The target is a type II toxin-antitoxin system PemK/MazF family toxin from Faecalibaculum rodentium.

Target sequence: MNKLLFHPGDIIANVNFSPVTGHEQAKIRPALIVSSADYQRLTGLCVVVPISSNTKPYPMHVPLDERTSTYGCIYAEHPRAMDLVARQAVKKEECPQDILDEVLKRVALIFPNTSYDID

Starting minibinder: QREERAEAAQRLAAAVILLLFDPGLSEEQKERIREEFADKAEELVEKYADPDDSDTRKILRFFRELRAR

This is the structural model for those sequences.
């Protein structure tokens, strides 16, 4: 059976980003794929970043615009590696390349120094 | 809290993975990221993330294979 491959720029509609341990409700959000199909073939995982309707300006957030039906900002500071095939994820649309490029730049800023505080 | 630490560990691991596969980074830059952060990311995921979660197991397998090179 062929596995579904995701590509950088794919937007997925309903991804559960939060463990439901001690939390009242799982937080399901759209997500942007930022990893390659080659990485997925190797590991079974995709790296994603969540999209939130909270569009308050913040340097690590990249807003979507009218070119997508998905609304909100991409939270580049919250990447997550997930098995999207196991989650039965379905591609909704594609993110414009310029927005994807900006997201990738922002993820790299997680490592501007020799160490990161985990928050 | 353990949940917050698990989320932070998962973010660090995902960021390391993404950057190690980023064609825009030189091999020297990737090696520095691997040397400085890969063992830390693996340690934190192992310590705080749910060991029964299949994503967690695949993440840890990736880092173990990376370390064994």
């Amino acid at each position: 059976m062929n596995k579904l491959l995701f590509h950088p720029g794919d937007i997925i509609a309903n991804v559960n980003f939060s463990p439901v341990t001690g939390h009242e409700q799982a937080k399901i959000r759209p997500a942007l794929i930022v990893s390659s199909a080659d990485y997925q073939r190797l590991t079974g995982l995709c790296v994603v970043v969540p999209i939130s309707s909270n569009t308050k300006p913040y340097p690590m957030h990249v807003p979507l615009d009218e070119r997508t039906s998905t609304y909100g900002c991409i939270y580049a500071e919250h990447p997550r590696a997930m098995d999207l095939v196991a989650r039965q994820a379905v591609k909704k649309e594609e993110c414009p390349q310029d927005i994807l490029d900006e997201v990738l730049k922002r993820v790299a800023l997680i490592f501007p120094n020799t160490s990161y505080d985990i928050d | 809290q353990r949940e917050e630490r698990a989320e932070a560990a998962q973010r660090l691991a995902a960021a390391v993975i993404l950057l190690l596969f980023d064609p825009g980074l030189s091999e020297e830059q990737k090696e520095r990221i691997r040397e400085e952060f890969a063992d830390k990311a693996e340690e934190l995921v192992e310590k705080y993330a749910d060991p029964d979660d299949s994503d967690t197991r695949k993440i840890l397998r990736f880092f173990r294979e990376l370390r064994a090179r």

Every structure and binding effect described here is a computer prediction, not a measurement.

The first candidate carries R11E, in helix 1 of the binder, where the arginine rests against the target's H78. Predicted binding is improved, and this design becomes the current lead. The glutamate hydrogen-bonds to H78 and touches target P79, while binder E7 gains a salt bridge to target K27 and some hydrophobic contacts elsewhere are lost. A carboxylate can accept a hydrogen bond from histidine, and it probably suits the neighborhood of the target's R80 better than another positive charge does.

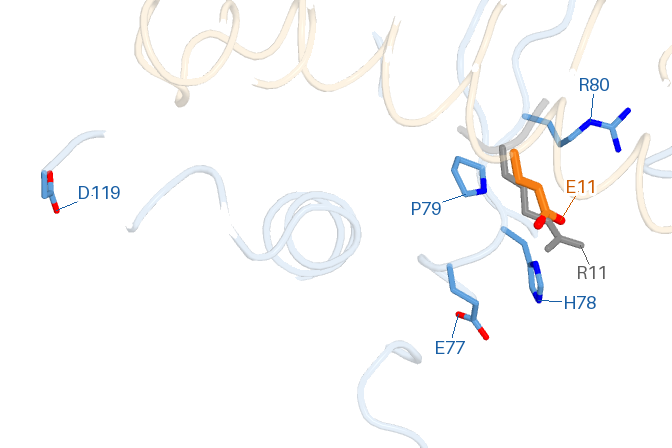
R11E near target H78, P79 and R80, with the old side chain in gray, the new one in orange and target residues in blue. Only one of the repeated predictions is pictured each time, with dashes for its possible hydrogen bonds; only those that persist from model to model count as bonds in the text.

The next candidate combines E11Y, R32Y, D55I and I59F. E11 holds the hydrogen bond to target H78, and R32, in helix 2, has no stable contact. In helix 3, I59 touches target A81, while D55 lies against target M82, hydrogen-bonds to the backbone of D83 and forms a salt bridge with R87. The result is a much poorer predicted binder and is set aside. It cannot be placed reliably on the target. Losing the polar bonds of E11 and D55 is a plausible cause, but the four effects cannot be separated.

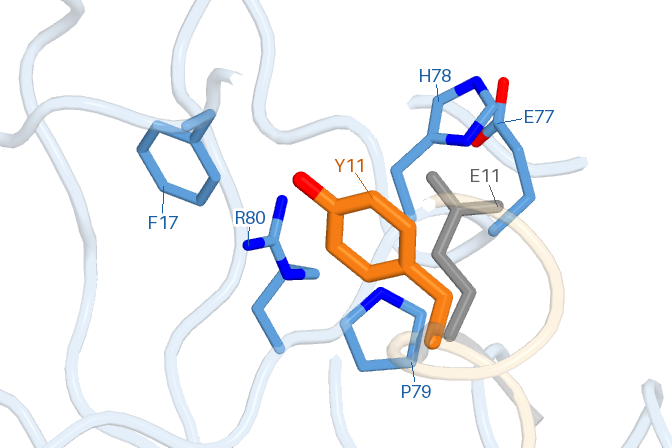
E11Y, overlaid on the earlier design's pose, near target H78, P79 and R80.

A14G and I17M both alter helix 1, where A14 sits against target P79, R80 and A81, and I17 against Y39. The pair is computed to be favorable, and both mutations join the current lead. Glycine only grazes the surface that alanine touched, while methionine keeps Y39 and also reaches A81. Binder I33 gains contact with target F111. Removing a methyl group may let the helix settle differently as the longer, flexible methionine fills space nearby, though either mutation could account for the gain.

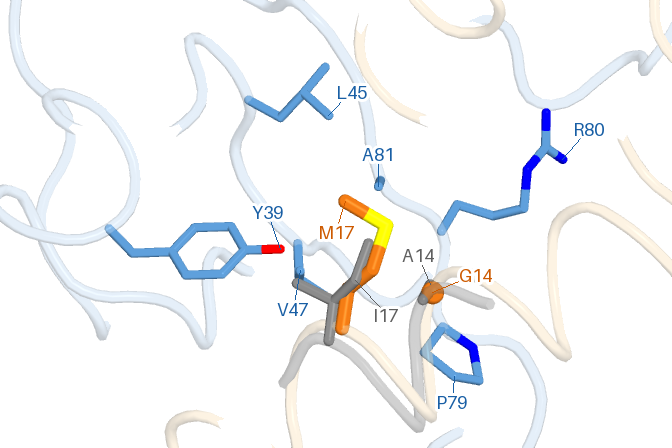
A14G and I17M with target Y39, V47, P79, R80 and A81.

Now consider L18V, F21D, G24K and Q29M. In helix 1, L18 contacts target V34, S35, V47 and V107, and F21 leans on Y39. G24, in the following loop, has no regular partner, and Q29, in helix 2, just brushes target N113. Predicted binding is improved, so all four are carried forward. V18 gives up V107 but keeps its other neighbors. D21 stays against Y39 and hydrogen-bonds to the side chain and backbone of target S36. K24 forms a salt bridge with target D101, and M29 lies along target T114 and S115. The gain may come from adding matched polar pairs around a largely preserved hydrophobic patch, but this candidate alone cannot apportion the credit.

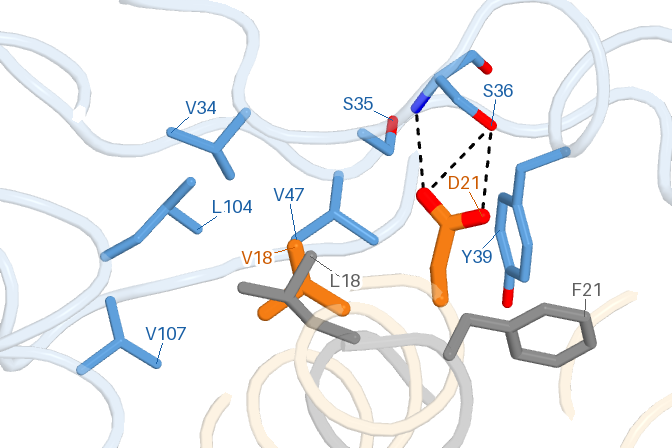
L18V and F21D with target V34, S35, S36, Y39 and V47.

Another candidate pairs V16L with D22L. Binder V16 touches target F111, and the loop residue D22 hydrogen-bonds to target Y116. Predicted binding is greatly reduced, and the current lead stands. L16 still meets F111, but L22 contacts target L104 in place of Y116, and the salt bridge from binder K24 to D101 disappears. Leucine's side chain cannot accept a hydrogen bond, so the loop may have lost an anchor. The extra bulk at position 16 could also contribute.

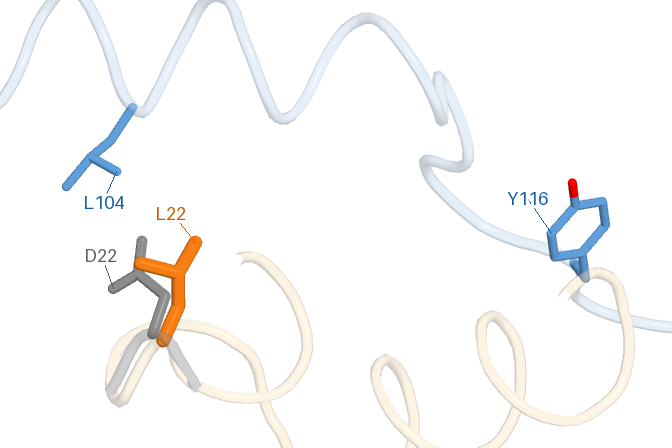
D22L with target L104 and Y116.

F37Y adds a hydroxyl to a helix 2 ring that rests on target F111. Predicted binding is essentially unchanged, and the mutation is not kept. Tyrosine makes the same contact, which suggests that the ring does the work and the hydroxyl is simply tolerated.

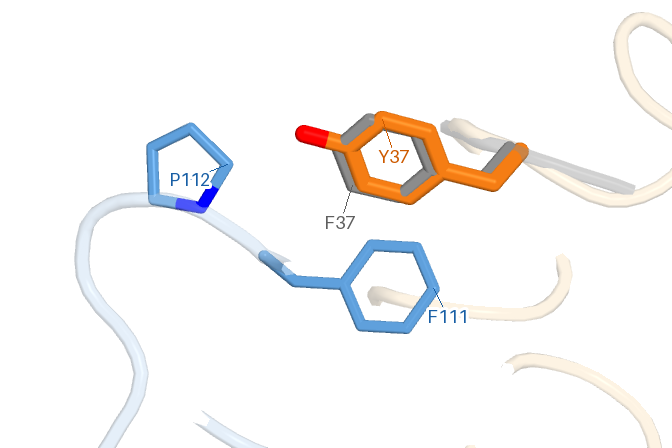
F37Y beside target F111 and P112.

Near the start of helix 1, E3D shortens a side chain that touches target P19. This candidate is neither a better nor a poorer predicted binder, so E3 stays. The aspartate loses P19 and lies near the like-charged target E24. That looks unhelpful, but such contacts may count for little at the edge of the interface.

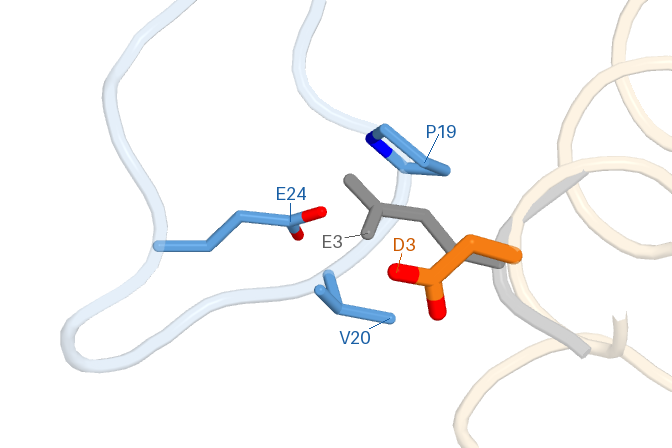
E3D near target P19, V20 and E24.

E7D, A15K, V16I and I33F are tried together. Binder E7 touches target P19 and pairs with K27. A15, V16 and I33 all meet target F111, with A15 also touching I110. The combination is computed to be strongly unfavorable and is dropped. D7 switches its salt bridge to target R80, and F33 spans F111 and P112. Both K15 and I16 lose F111, and binder K24 parts from target D101. A long, charged lysine probably fits badly in alanine's hydrophobic niche, although the other mutations may share the blame.

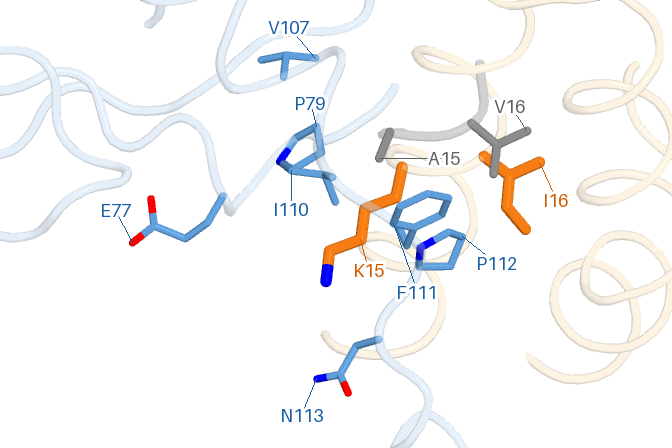
A15K and V16I among target P79, I110, F111 and P112.

R34K, in helix 2, and D52N, in the loop before helix 3, change residues with no lasting target contact. Predicted binding stays about the same, and neither is adopted. The replacements also make no stable contact, so these conservative changes probably leave the interface undisturbed.

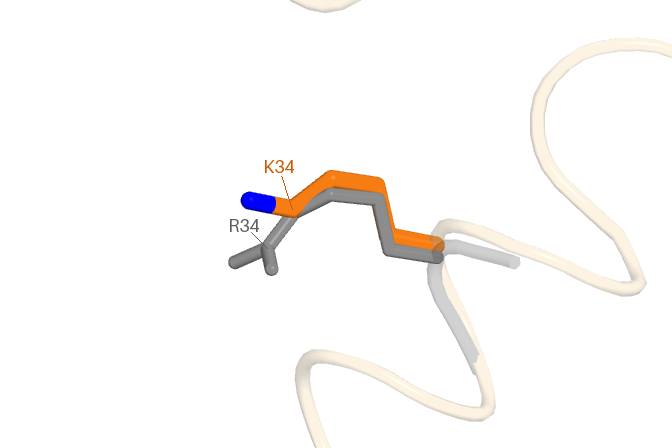
R34K, with no target residue close enough to be drawn.

The next set is E3I, A15N, R32H and D50P. E3 touches target P19, A15 sits against I110 and F111, R32 has no steady partner, and the loop residue D50 skims target T21. This is a far poorer predicted binder, and the current lead is retained. I3 keeps P19, H32 remains unengaged, and P50 meets target V20. N15 keeps F111 but trades I110 for P79. As with lysine, a larger, polar side chain at position 15 may be costly to bury. Neither replacement is tested alone, however, and here proline could also distort the loop.

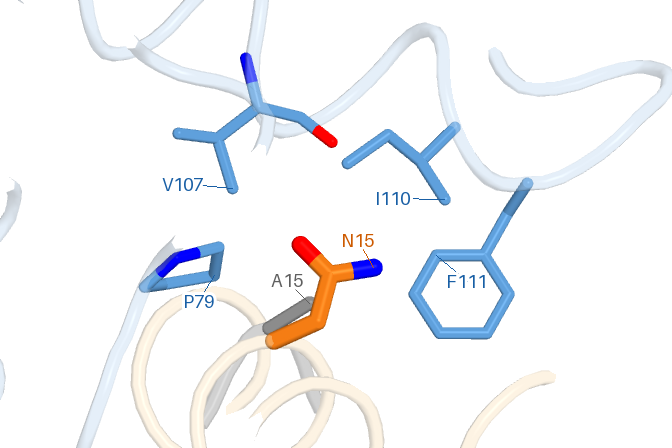
A15N with target P79, V107, I110 and F111.

L19F changes a helix 1 leucine nestled against target V107, A108 and F111. Predicted binding is sharply reduced, so leucine remains. Phenylalanine retains A108 and F111 but loses V107, and the neighboring binder V18 loses target S35. Both side chains are hydrophobic, making shape the likely problem: a broad, rigid ring may keep this part of the helix from seating closely.

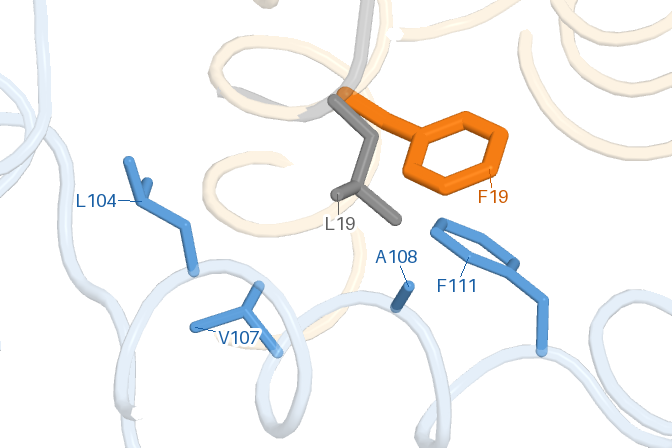
L19F against target L104, V107, A108 and F111.

D55R reverses the charge of the helix 3 residue that engages target M82, the D83 backbone and R87. The mutation is computed to be highly unfavorable and is discarded. No dependable binding arrangement emerges, so there are no new contacts to interpret. Arginine's side chain cannot accept a hydrogen bond from a backbone amide, and it would presumably repel R87. Because this mutation stands alone, it also makes D55I a stronger suspect in the earlier combination.

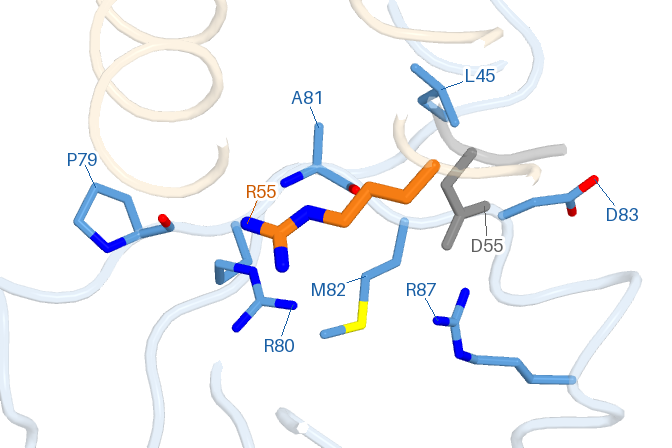
D55R, superimposed on the earlier design's pose, with target M82, D83 and R87.

Another candidate brings together E3I, Q10F, V16M and D55Y. In the current lead, E3 touches target P19, Q10 hydrogen-bonds to R80, V16 contacts F111, and D55 bonds to the D83 backbone and R87. Predicted binding is much reduced, and none of the mutations is kept. Where this binder would sit is uncertain. The same is true of every candidate that replaces D55, so loss of its carboxylate is a likely cause, with the other mutations' effects unresolved.

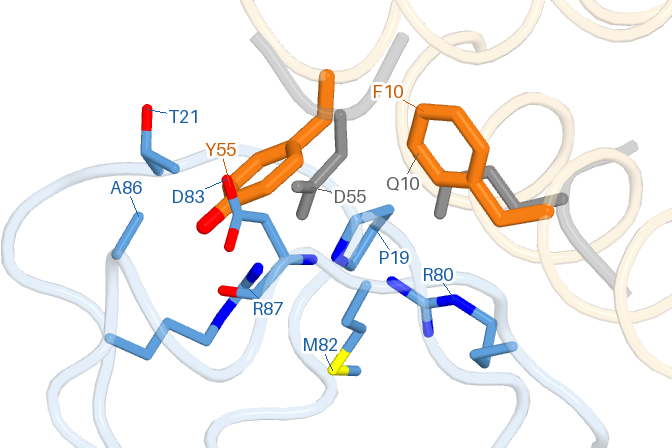
D55Y and Q10F, laid onto the earlier design's pose, near target R80, M82, D83 and R87.

E27P and F37Y both fall in helix 2, where E27 has no persistent contact and F37 touches target F111. The pair is computed to be roughly neutral and is not carried forward. P27 makes no stable contact either, and Y37 again meets F111. Proline often disrupts helices, but it is probably tolerated here because it lies near the helix's beginning, where a backbone NH is not needed for helical hydrogen bonding.

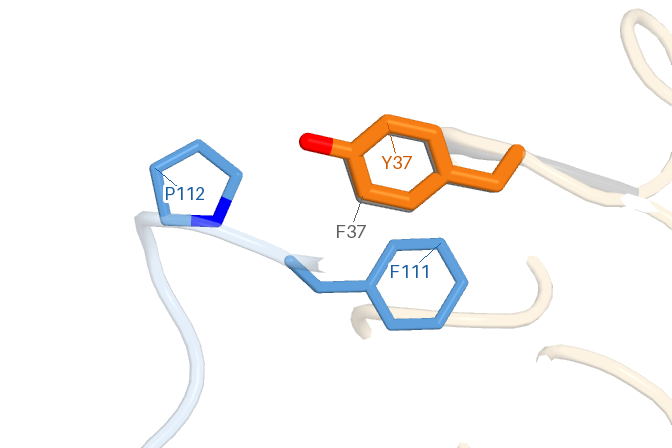
F37Y next to target F111 and P112.

K24I replaces the loop lysine that forms a salt bridge with target D101. The candidate is a poorer predicted binder, so lysine stays. Isoleucine cannot pair with D101 and makes only glancing contact with target Y116. This suggests that the salt bridge contributes, and that G24K may have supplied part of the earlier gain.

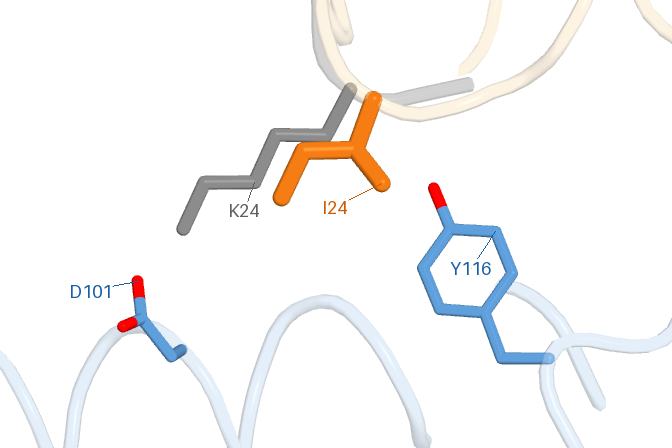
K24I with target D101 and Y116.

Q10E is combined with F37Y. Binder Q10 lies against target R80 and hydrogen-bonds to it, while F37 rests on F111. Predicted binding is about unchanged, leaving the current lead in place. E10 forms a salt bridge with R80, and Y37 keeps F111. Since F37Y is neutral alone, the salt bridge seems worth little more than the hydrogen bond it replaces, perhaps because a charged group pays more to shed water.

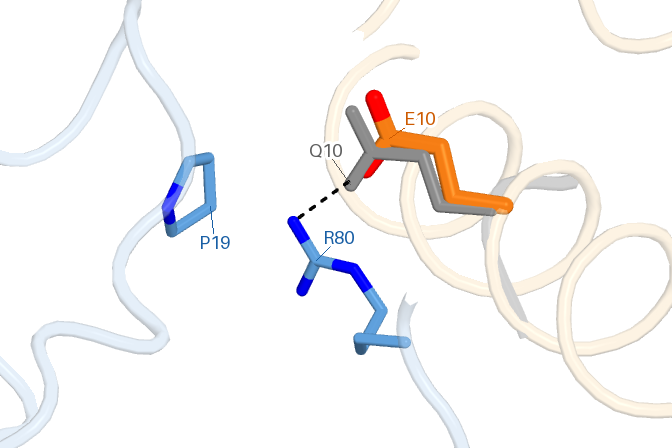
Q10E near target P19 and R80.

The best design overall carries R11E, A14G, I17M, L18V, F21D, G24K and Q29M. It is a far better predicted binder than the starting design, and its interface is modelled with confidence.

Final sequence: QREERAEAAQELAGAVMVLLDDPKLSEEMKERIREEFADKAEELVEKYADPDDSDTRKILRFFRELRAR

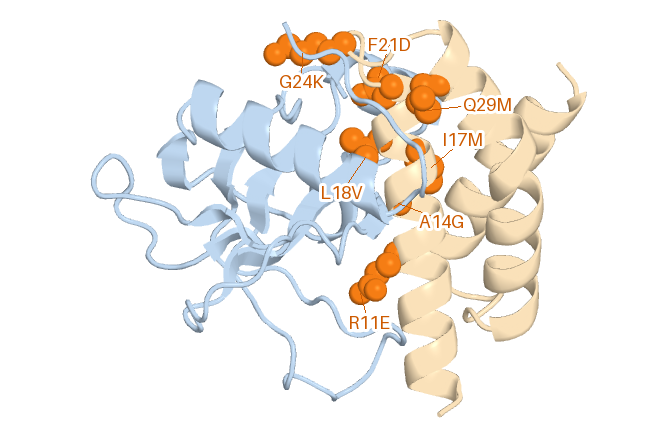
The whole final complex, with the target in pale blue, the binder in pale orange and side chains that differ from the start as orange spheres.

Against this target, the predictions favor a closely fitted hydrophobic face on helix 1. Binder L12, A15, V16 and L19 gather around target F111, supported from helix 2 by I33 and by either phenylalanine or tyrosine at 37. Position 19 prefers leucine to phenylalanine. Small, nonpolar A15 and V16 are the safer choices, though that evidence comes only from combined mutations. The same caution applies to G14, to M17 against target Y39 and A81, to V18 against V34 and V47, and to M29 along T114 and S115.

Around that face, the predictions favor specific polar partners. The clearest are aspartate at binder position 55 for target R87 and the D83 backbone, glutamate at 11 for H78, and lysine at 24 for D101. Aspartates at 21 and 22, bonding to target S36 and Y116 respectively, have less direct support. The changes to avoid are replacing D55, exchanging the loop's polar contacts for hydrophobic ones, and crowding the F111 patch with bulky or polar side chains on helix 1.